# Tuning an antibody Fv against a Campylobacter glycosyltransferase

The site on this family 2 glycosyltransferase from Campylobacter posed a mixed chemical problem: isoleucines that favor burial lay among charged and amide side chains that are costly to remove from water.

Target: MAYCLMLNLDCDASVKKYDVSIIVPVYNVENFIEKCATSLMKQDYESIEFIFVNDCTPDKSMEVLQQTLNKYPNRKDDVKIIKNQQNSGSSITRQNGLNIANGEYITFFGLR

Starting Fv: VH: QVQLQQSGADLVRPGASVKLSCTASGFSITLYDLHWVKQRPEQGLEWIGRISAGSRETKYAPKFQDKATLTADTSSNTAYLQLSSLTSEDTAVYYCGRMWYDDSWGQGTTLTVSS VL: DIVMTQSQKLMSTSVGDRVSITCKASQIVRNNLAWYQQKPGQSPKPLIYLASIRQTGVPDRFTGSGSGTDFTLTINNVQSDDLADYFCLQDSRSSTTFGAGTKLELK

Co-folded model of the target and the binder:
């Protein structure tokens, strides 16, 4: 539940706010990311933002991710994808996702 | 790596139709939306629409709903913009592009509609 | 449709300066805001997406900020190569629209 209703904040319907942002670092996970993304896209809870952060993966992780996401057009507006300037490791990758998150609560999802 | 190669300049008569092409390399057009943008001489950029070739969905700006048709040939990894009932207002450079992360634009196609 | 207003059509600057180019949306947009650079006879070059994320290879002196309706592209330590037209783009669920552009030139 977004806390803004309890504090009398104006939650404008034209600005999409989320209860939860799930930040998913992506690096060398082409064999795992289909199952992970499928699990995330099947969540029944509506107020979830999904942020995938490509840490300059050298493998097919992003192609597999995109193939999976395309099967769930109903969640298309809830997904954000960003790419690091260079391979930067998990700490910087999670921070880059956090910097753009719009969820009241933040969680990080490991793929391995 | 991600590249978009557009068809060459075209000169057409008013009332005709034209089909402009955009061939992608470094990615599959079935995975990512391709966008089309118009720029008239000395003017700004206008979004025409986008195509999701994998799902076969299209979306158009209202101004272009009856002017433009977006299609794709996945076997050649090529997207197309068809413009109908051409007038001098259609004289412009037309760009195709992939937007957001890993954003990339083609070199543009100059279309001249000459009476 | 959402109108994107770049109130400064032309800005004059000097090499080494800091310049801020603004873009205002007629309605609240989320951080689905991008910035493009265009030089004469060239395709637009992507700079910023999601309001603040630099595209790969874009120098650190380019920064994007803002949310809601008010967005800014800041260029620190302007170089002669930065002299160009700059456009914002929004993509909301109802429309996709460009600002009219801001030309950056030498003083």
């Amino acid at each position: 539940m977004a806390y803004c209703l309890m504090l009398n904040l104006d939650c404008d319907a034209s600005v999409k706010k989320y209860d939860v942002s799930i930040i998913v670092p992506v690096y060398n996970v082409e064999n795992f990311i289909e199952k992970c993304a499928t699990s995330l896209m099947k969540q029944d809870y509506e107020s979830i933002e999904f942020i995938f952060v490509n840490d300059c993966t050298p493998d097919k992780s992003m192609e597999v991710l995109q193939q999976t996401l395309n099967k769930y057009p109903n969640r298309k507006d809830d997904v954000k994808i960003i790419k690091n300037q260079q391979n930067s490791g998990s700490s910087i990758t999670r921070q880059n996702g956090l910097n753009i998150a719009n969820g009241e609560y933040i969680t990080f999802f490991g793929l391995r | 790596q991600v590249q978009l190669q557009q068809s060459g300049a075209d000169l057409v008569r008013p009332g005709a139709s034209v089909k402009l092409s955009c061939t992608a390399s470094g990615f599959s057009i079935t995975l990512y939306d391709l966008h089309w943008v118009k720029q008239r001489p000395e003017q700004g950029l206008e979004w025409i629409g986008r195509i999701s070739a994998g799902s076969r969905e299209t979306k158009y700006a209202p101004k272009f709903q009856d002017k433009a048709t977006l299609t794709a040939d996945t076997s050649s990894n090529t997207a197309y913009l068809q413009l109908s009932s051409l007038t001098s207002e259609d004289t412009a450079v037309y760009y195709c592009g992939r937007m957001w992360y890993d954003d990339s634009w083609g070199q543009g196609t100059t279309l001249t509609v000459s009476s | 449709d959402i109108v994107m207003t770049q109130s400064q059509k032309l800005m004059s600057t000097s090499v080494g300066d800091r310049v801020s180019i603004t873009c205002k949306a007629s309605q609240i947009v989320r951080n689905n805001l991008a910035w493009y650079q265009q030089k004469p006879g060239q395709s637009p070059k992507p700079l910023i997406y999601l309001a603040s994320i630099r595209q790969t290879g874009v120098p650190d002196r380019f920064t994007g900020s803002g949310s809601g309706t008010d967005f800014t592209l800041t260029i620190n330590n302007v170089q002669s190569d930065d002299l160009a037209d700059y456009f914002c783009l929004q993509d909301s669920r109802s429309s996709t629209t460009f600002g009219a552009g801001t030309k950056l030139e030498l003083k």

All structures and outcomes came from comparing computed models, not from measurement. Binder residues are marked HC (heavy chain) or LC (light chain) and numbered sequentially along each chain; unmarked residues are the target's. Each step mutated the template, the best design so far.

## 1. HC S28K, HC G54Y

Neither HC S28 nor HC G54 touched the target steadily. Predicted affinity was essentially unchanged, and the starting design remained the template. HC Y54 rested against N70 and HC K28 grazed E63, with no evident net benefit.

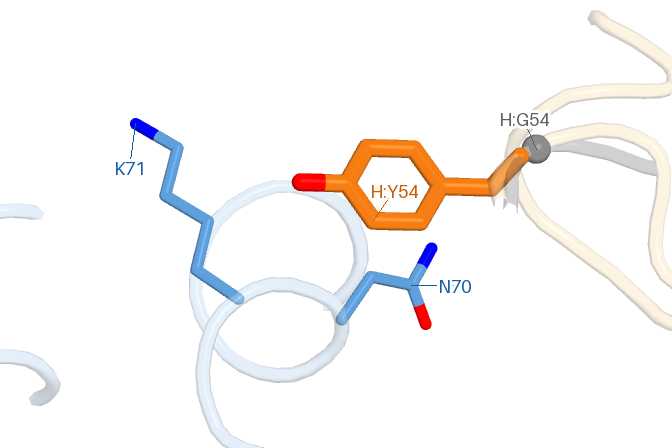
HC G54Y near N70 and K71, with the old residue gray, the new one orange and target residues blue. In every panel, a dashed line is a polar contact in that particular model; a bond that most other predictions lack is treated as absent in the text.

## 2. HC G54Y, LC R93K

Like HC G54, LC R93 in CDR-L3 had no steady partner. The pair came out ahead in the prediction and became the template. HC Y54 met N70 and hydrogen-bonded to K76, while LC K93 formed a salt bridge with D77. Given step 1, the lysine was the likelier contributor, though it was not tested alone.

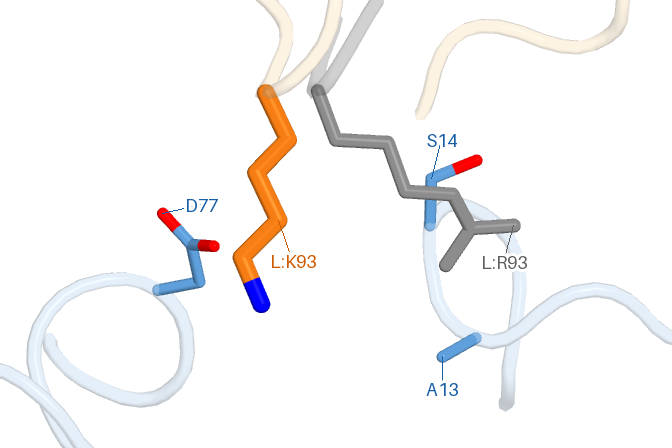
LC R93K near A13, S14 and D77.

## 3. HC Y101G, LC Y49T

HC Y101 in CDR-H3 lay against M62, I81, I82 and K83 and hydrogen-bonded to N54. Framework residue LC Y49 touched I82 and bonded to the K83 backbone. Predicted affinity fell sharply. Both positions lost nearly all contact, and the Fv shifted, giving up its backbone bonds to Q85. Small residues probably could not fill the space left by two rings.

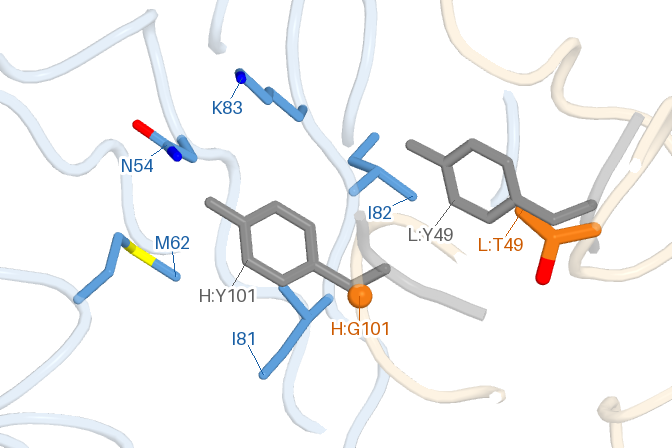
HC Y101G and LC Y49T among N54, M62, I81, I82 and K83.

## 4. LC Y49F, LC R54I

LC Y49 bonded to the K83 backbone, and LC R54 in CDR-L2 held Q85 through its own backbone. The variant came out far behind in the prediction. LC F49 still touched I82, but both hydrogen bonds were gone. The missing hydroxyl was a plausible cause, inseparable here from the second mutation.

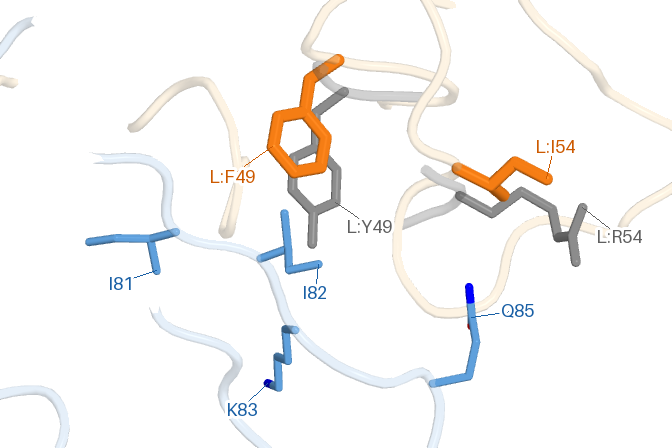
LC Y49F and LC R54I near I82, K83 and Q85.

## 5. HC L31H, HC Y32N

In CDR-H1, HC L31 leaned on E63 and Q67 and made a backbone bond to N70, while HC Y32 covered Q66. Predicted affinity was much lower. HC H31 only brushed E63, HC N32 had no steady contact, and the Fv moved. Snug packing along this helix may have helped set its orientation.

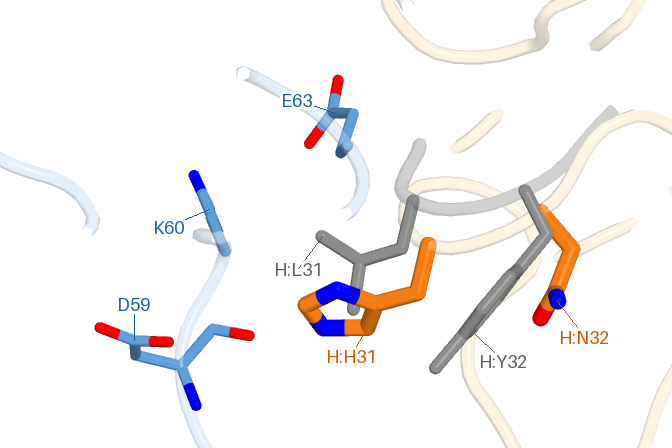
HC L31H and HC Y32N near D59, K60 and E63, with the old binder overlaid on the new pose.

## 6. HC L31N, HC Y32T, LC T56Y

The same helix-facing pair changed along with LC T56, which skimmed K83, N84 and Q85. Predicted affinity fell steeply. HC N31 hydrogen-bonded to E63 and Q67 and LC Y56 met Q85, but HC T32 did not cover Q66. Exposed hydrogen bonds compete with water and probably could not repay the lost packing.

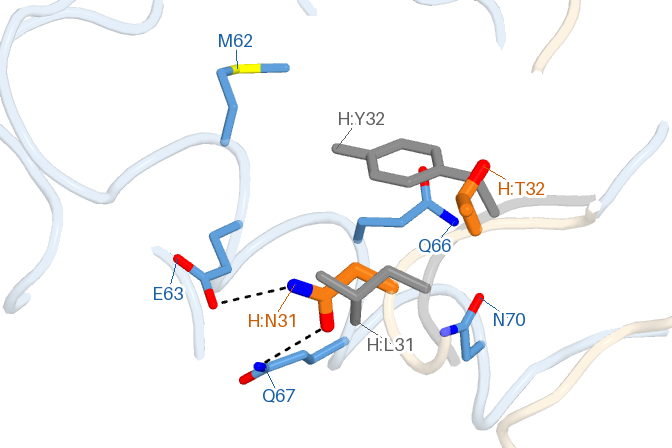
HC L31N and HC Y32T beside E63, Q66, Q67 and N70.

## 7. HC L31Q, LC K93R

HC L31 contacted E63, Q67 and N70, and LC K93 paired with D77. This design came out behind in the prediction. HC Q31 lost Q67, and LC R93 touched D77 without a salt bridge. Either loss could have been responsible.

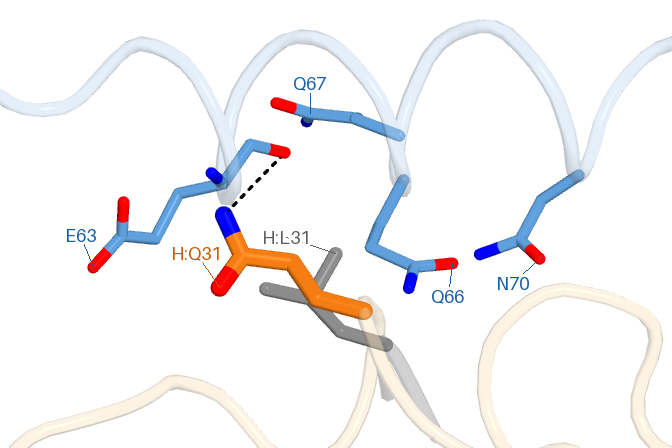
HC L31Q beside E63, Q66, Q67 and N70.

## 8. HC D103A, LC I53V

HC D103 in CDR-H3 had no steady contact, whereas LC I53 in CDR-L2 sat against I82 and I100. Predicted affinity rose, and both mutations entered the template. HC A103 gained no partner and LC V53 kept only I82, so the contacts did not explain the gain.

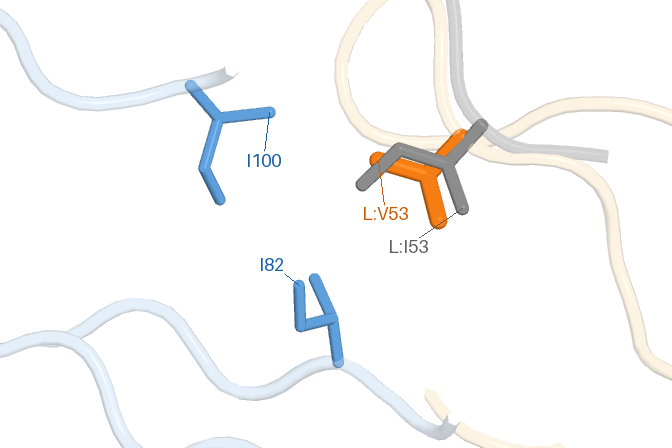
LC I53V beside I82 and I100.

## 9. HC T30A, LC S52D, LC K93L

HC T30 grazed N70, LC S52 grazed I100, and LC K93 formed its salt bridge with D77. The variant fell far behind in the prediction and could not be placed reliably on the target. Removing a charge pair or putting an acid near I100 might have hurt, but there were no dependable contacts to show it.

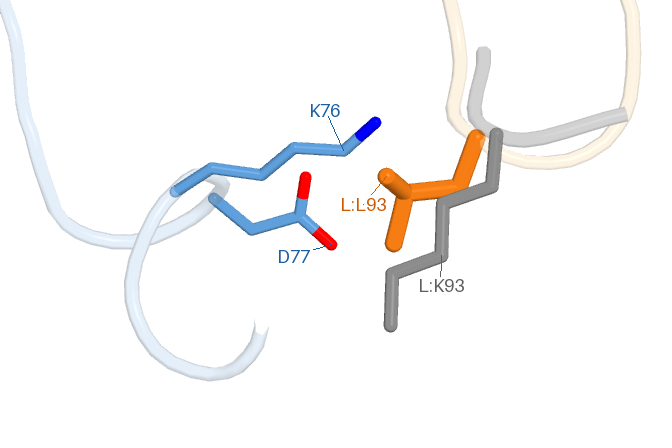
LC K93L near K76 and D77, with the variant overlaid on the template's pose.

## 10. HC E57D, LC N32E

HC E57 in CDR-H2 and LC N32 in CDR-L1 both lacked steady contacts. Predicted affinity stayed about level, and the template was kept. Neither replacement engaged the target, which probably explained the tolerance.

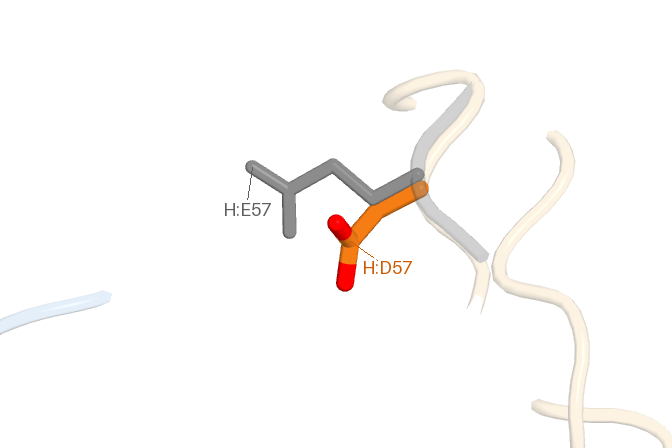
HC E57D, with no target residue close enough to draw.

## 11. HC D102E, LC L50F, LC R54T

HC D102 lightly touched K83, LC L50 rested on K80, and the LC R54 backbone bonded to Q85. Predicted affinity was higher, and all three mutations were carried forward. HC E102 formed a salt bridge with K83, LC F50 spanned K80, I82 and I100, and LC T54 preserved the Q85 bond. Additional hydrogen bonds reached Q66, N70 and I100. The broader ring plausibly suited the nonpolar patch, and the longer acid may have reached the lysine more easily.

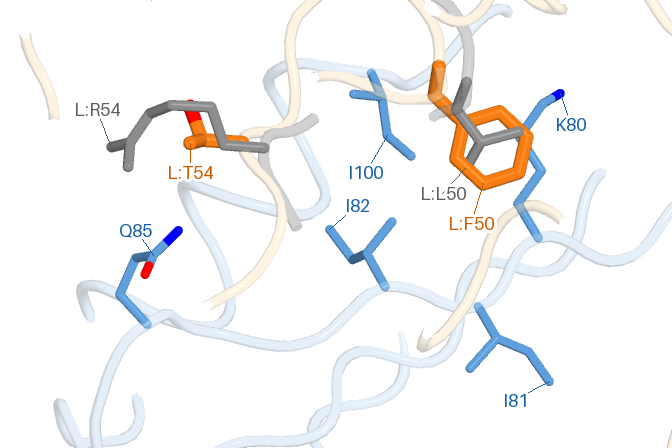
LC L50F and LC R54T near K80, I82, Q85 and I100.

## 12. HC S52P, LC Y49H, LC Q55Y

HC S52 had no steady partner, LC Y49 engaged I82 and the K83 backbone, and the LC Q55 backbone bonded to Q85. Predicted affinity fell. HC P52 stayed free and LC Y55 kept the Q85 bond, but LC H49 retained only I82. As in step 4, losing the K83 bond was a possible cause.

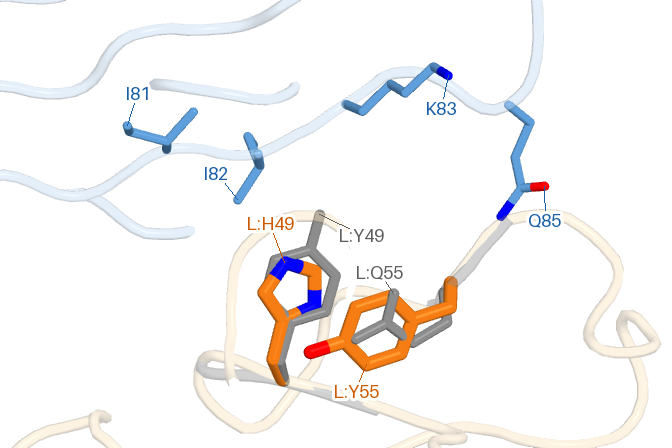
LC Y49H and LC Q55Y near I82, K83 and Q85.

## 13. HC E102D, LC F50L

These reversions altered HC E102, paired with K83, and LC F50, which covered K80, I82 and I100. The result came out behind in the prediction. HC D102 kept the salt bridge, whereas LC L50 reached only K80, and the hydrogen bonds gained in step 11 disappeared. This suggested, without proving, that the ring mattered more than the acid's length.

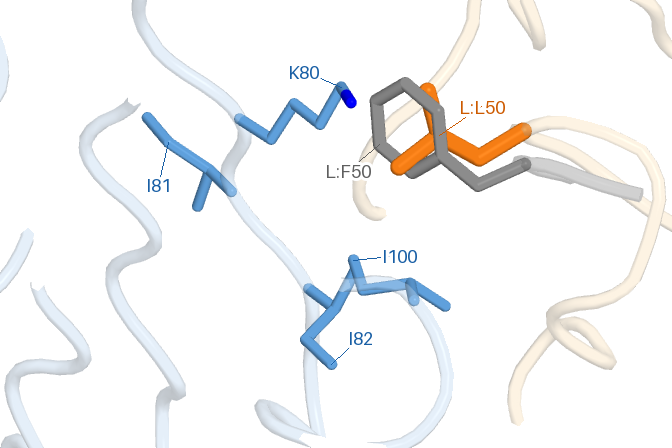
LC F50L beside K80, I81, I82 and I100.

## 14. HC L31Q, LC F50Q

HC L31 now lay against Q66 and Q67, while LC F50 covered K80, I82 and I100. A large fall in predicted affinity followed. The Fv shifted, HC Q31 moved onto E63, and LC Q50 traded I82 and I100 for hydrogen bonds to the V79 and I81 backbone. Polar bonds again seemed a poor substitute for nonpolar packing.

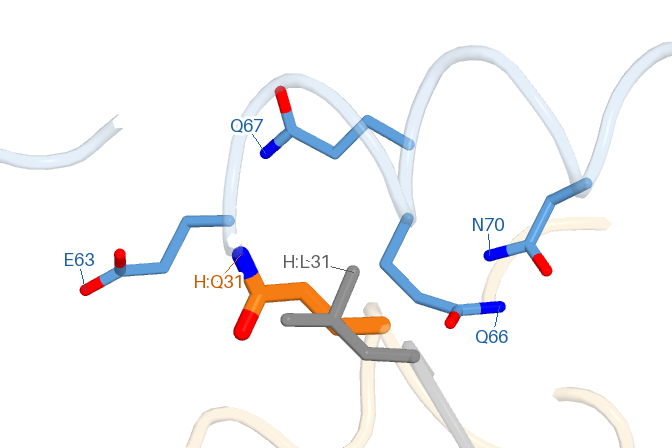
HC L31Q near E63, Q66, Q67 and N70.

## 15. HC R50E, LC F50D

HC R50 in CDR-H2 sat close to the likewise positive K76, and LC F50 lay on K80 and the isoleucine patch. Predicted affinity was far lower, and no trustworthy binding arrangement emerged. The cost of an aspartate against isoleucines may have outweighed any relief of repulsion, but the effect of HC R50E alone remained unknown.

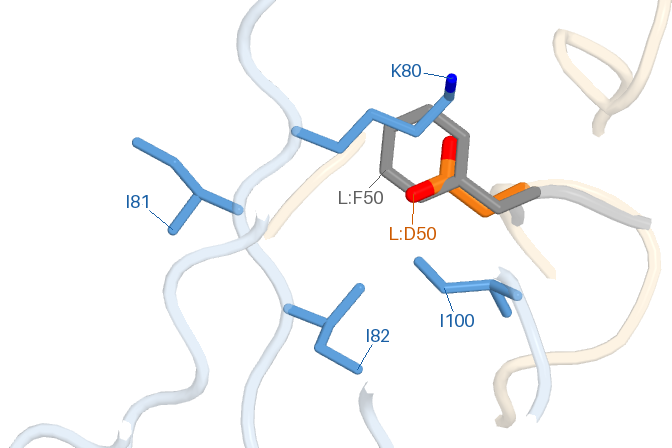
LC F50D near K80, I82 and I100, with the variant overlaid on the template's pose.

## 16. HC Y101F, LC F50N

HC Y101 bonded to N54 and touched M62, I81, I82 and K83; LC F50 covered K80, I82 and I100. The prediction put this pair far behind. HC F101 kept only M62 and I81, and LC N50 merely skimmed its neighbors. Both the lost hydroxyl and the lost ring could have contributed.

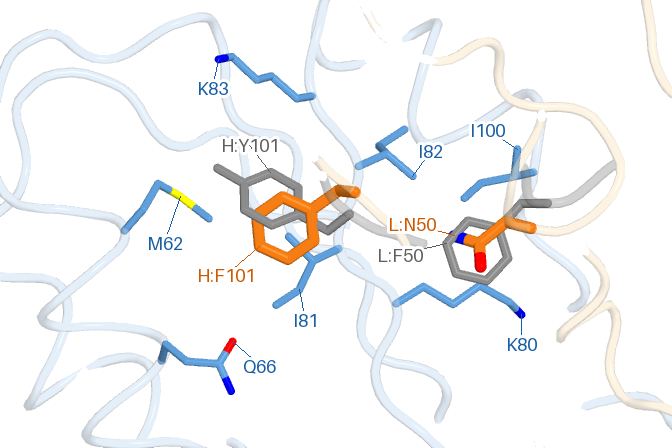
HC Y101F and LC F50N among M62, K80, I81, I82, K83 and I100.

## The resulting design and the target's preferences

The best design came from step 11 and carried HC G54Y, HC D102E, HC D103A, LC L50F, LC I53V, LC R54T and LC R93K. Its predicted affinity was far higher than that of the starting Fv, and its interface was modelled with confidence.

Final Fv: VH: QVQLQQSGADLVRPGASVKLSCTASGFSITLYDLHWVKQRPEQGLEWIGRISAYSRETKYAPKFQDKATLTADTSSNTAYLQLSSLTSEDTAVYYCGRMWYEASWGQGTTLTVSS VL: DIVMTQSQKLMSTSVGDRVSITCKASQIVRNNLAWYQQKPGQSPKPLIYFASVTQTGVPDRFTGSGSGTDFTLTINNVQSDDLADYFCLQDSKSSTTFGAGTKLELK

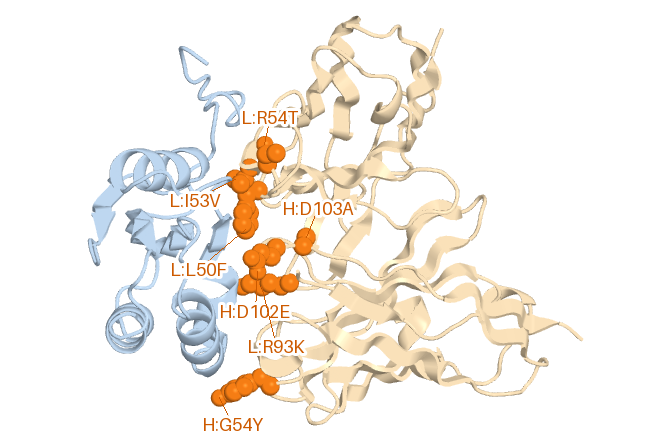
The final complex, with the target pale blue, the binder pale orange and mutated side chains as orange spheres.

Because mutations were always combined, preferences at single positions remained inferences. The predictions favored an aromatic core over the target's strands: phenylalanine at LC 50 across K80, I82 and I100, and tyrosines at HC 101 and LC 49, which both packed and hydrogen-bonded. Along the helix they favored the nonpolar bulk of HC L31 and the ring of HC Y32. Around these, the preferred designs had an acid at HC 102 facing K83, lysine at LC 93 beside D77, and CDR-L2 backbone bonds to Q85. HC D33 paired with K76 but was never varied, and the LC K93 salt bridge had become a simple contact in the final model.

The predictions disfavored designs that shrank the core rings, removed the hydroxyl of either core tyrosine, or placed polar side chains at HC 31 or LC 50, even when those formed new hydrogen bonds.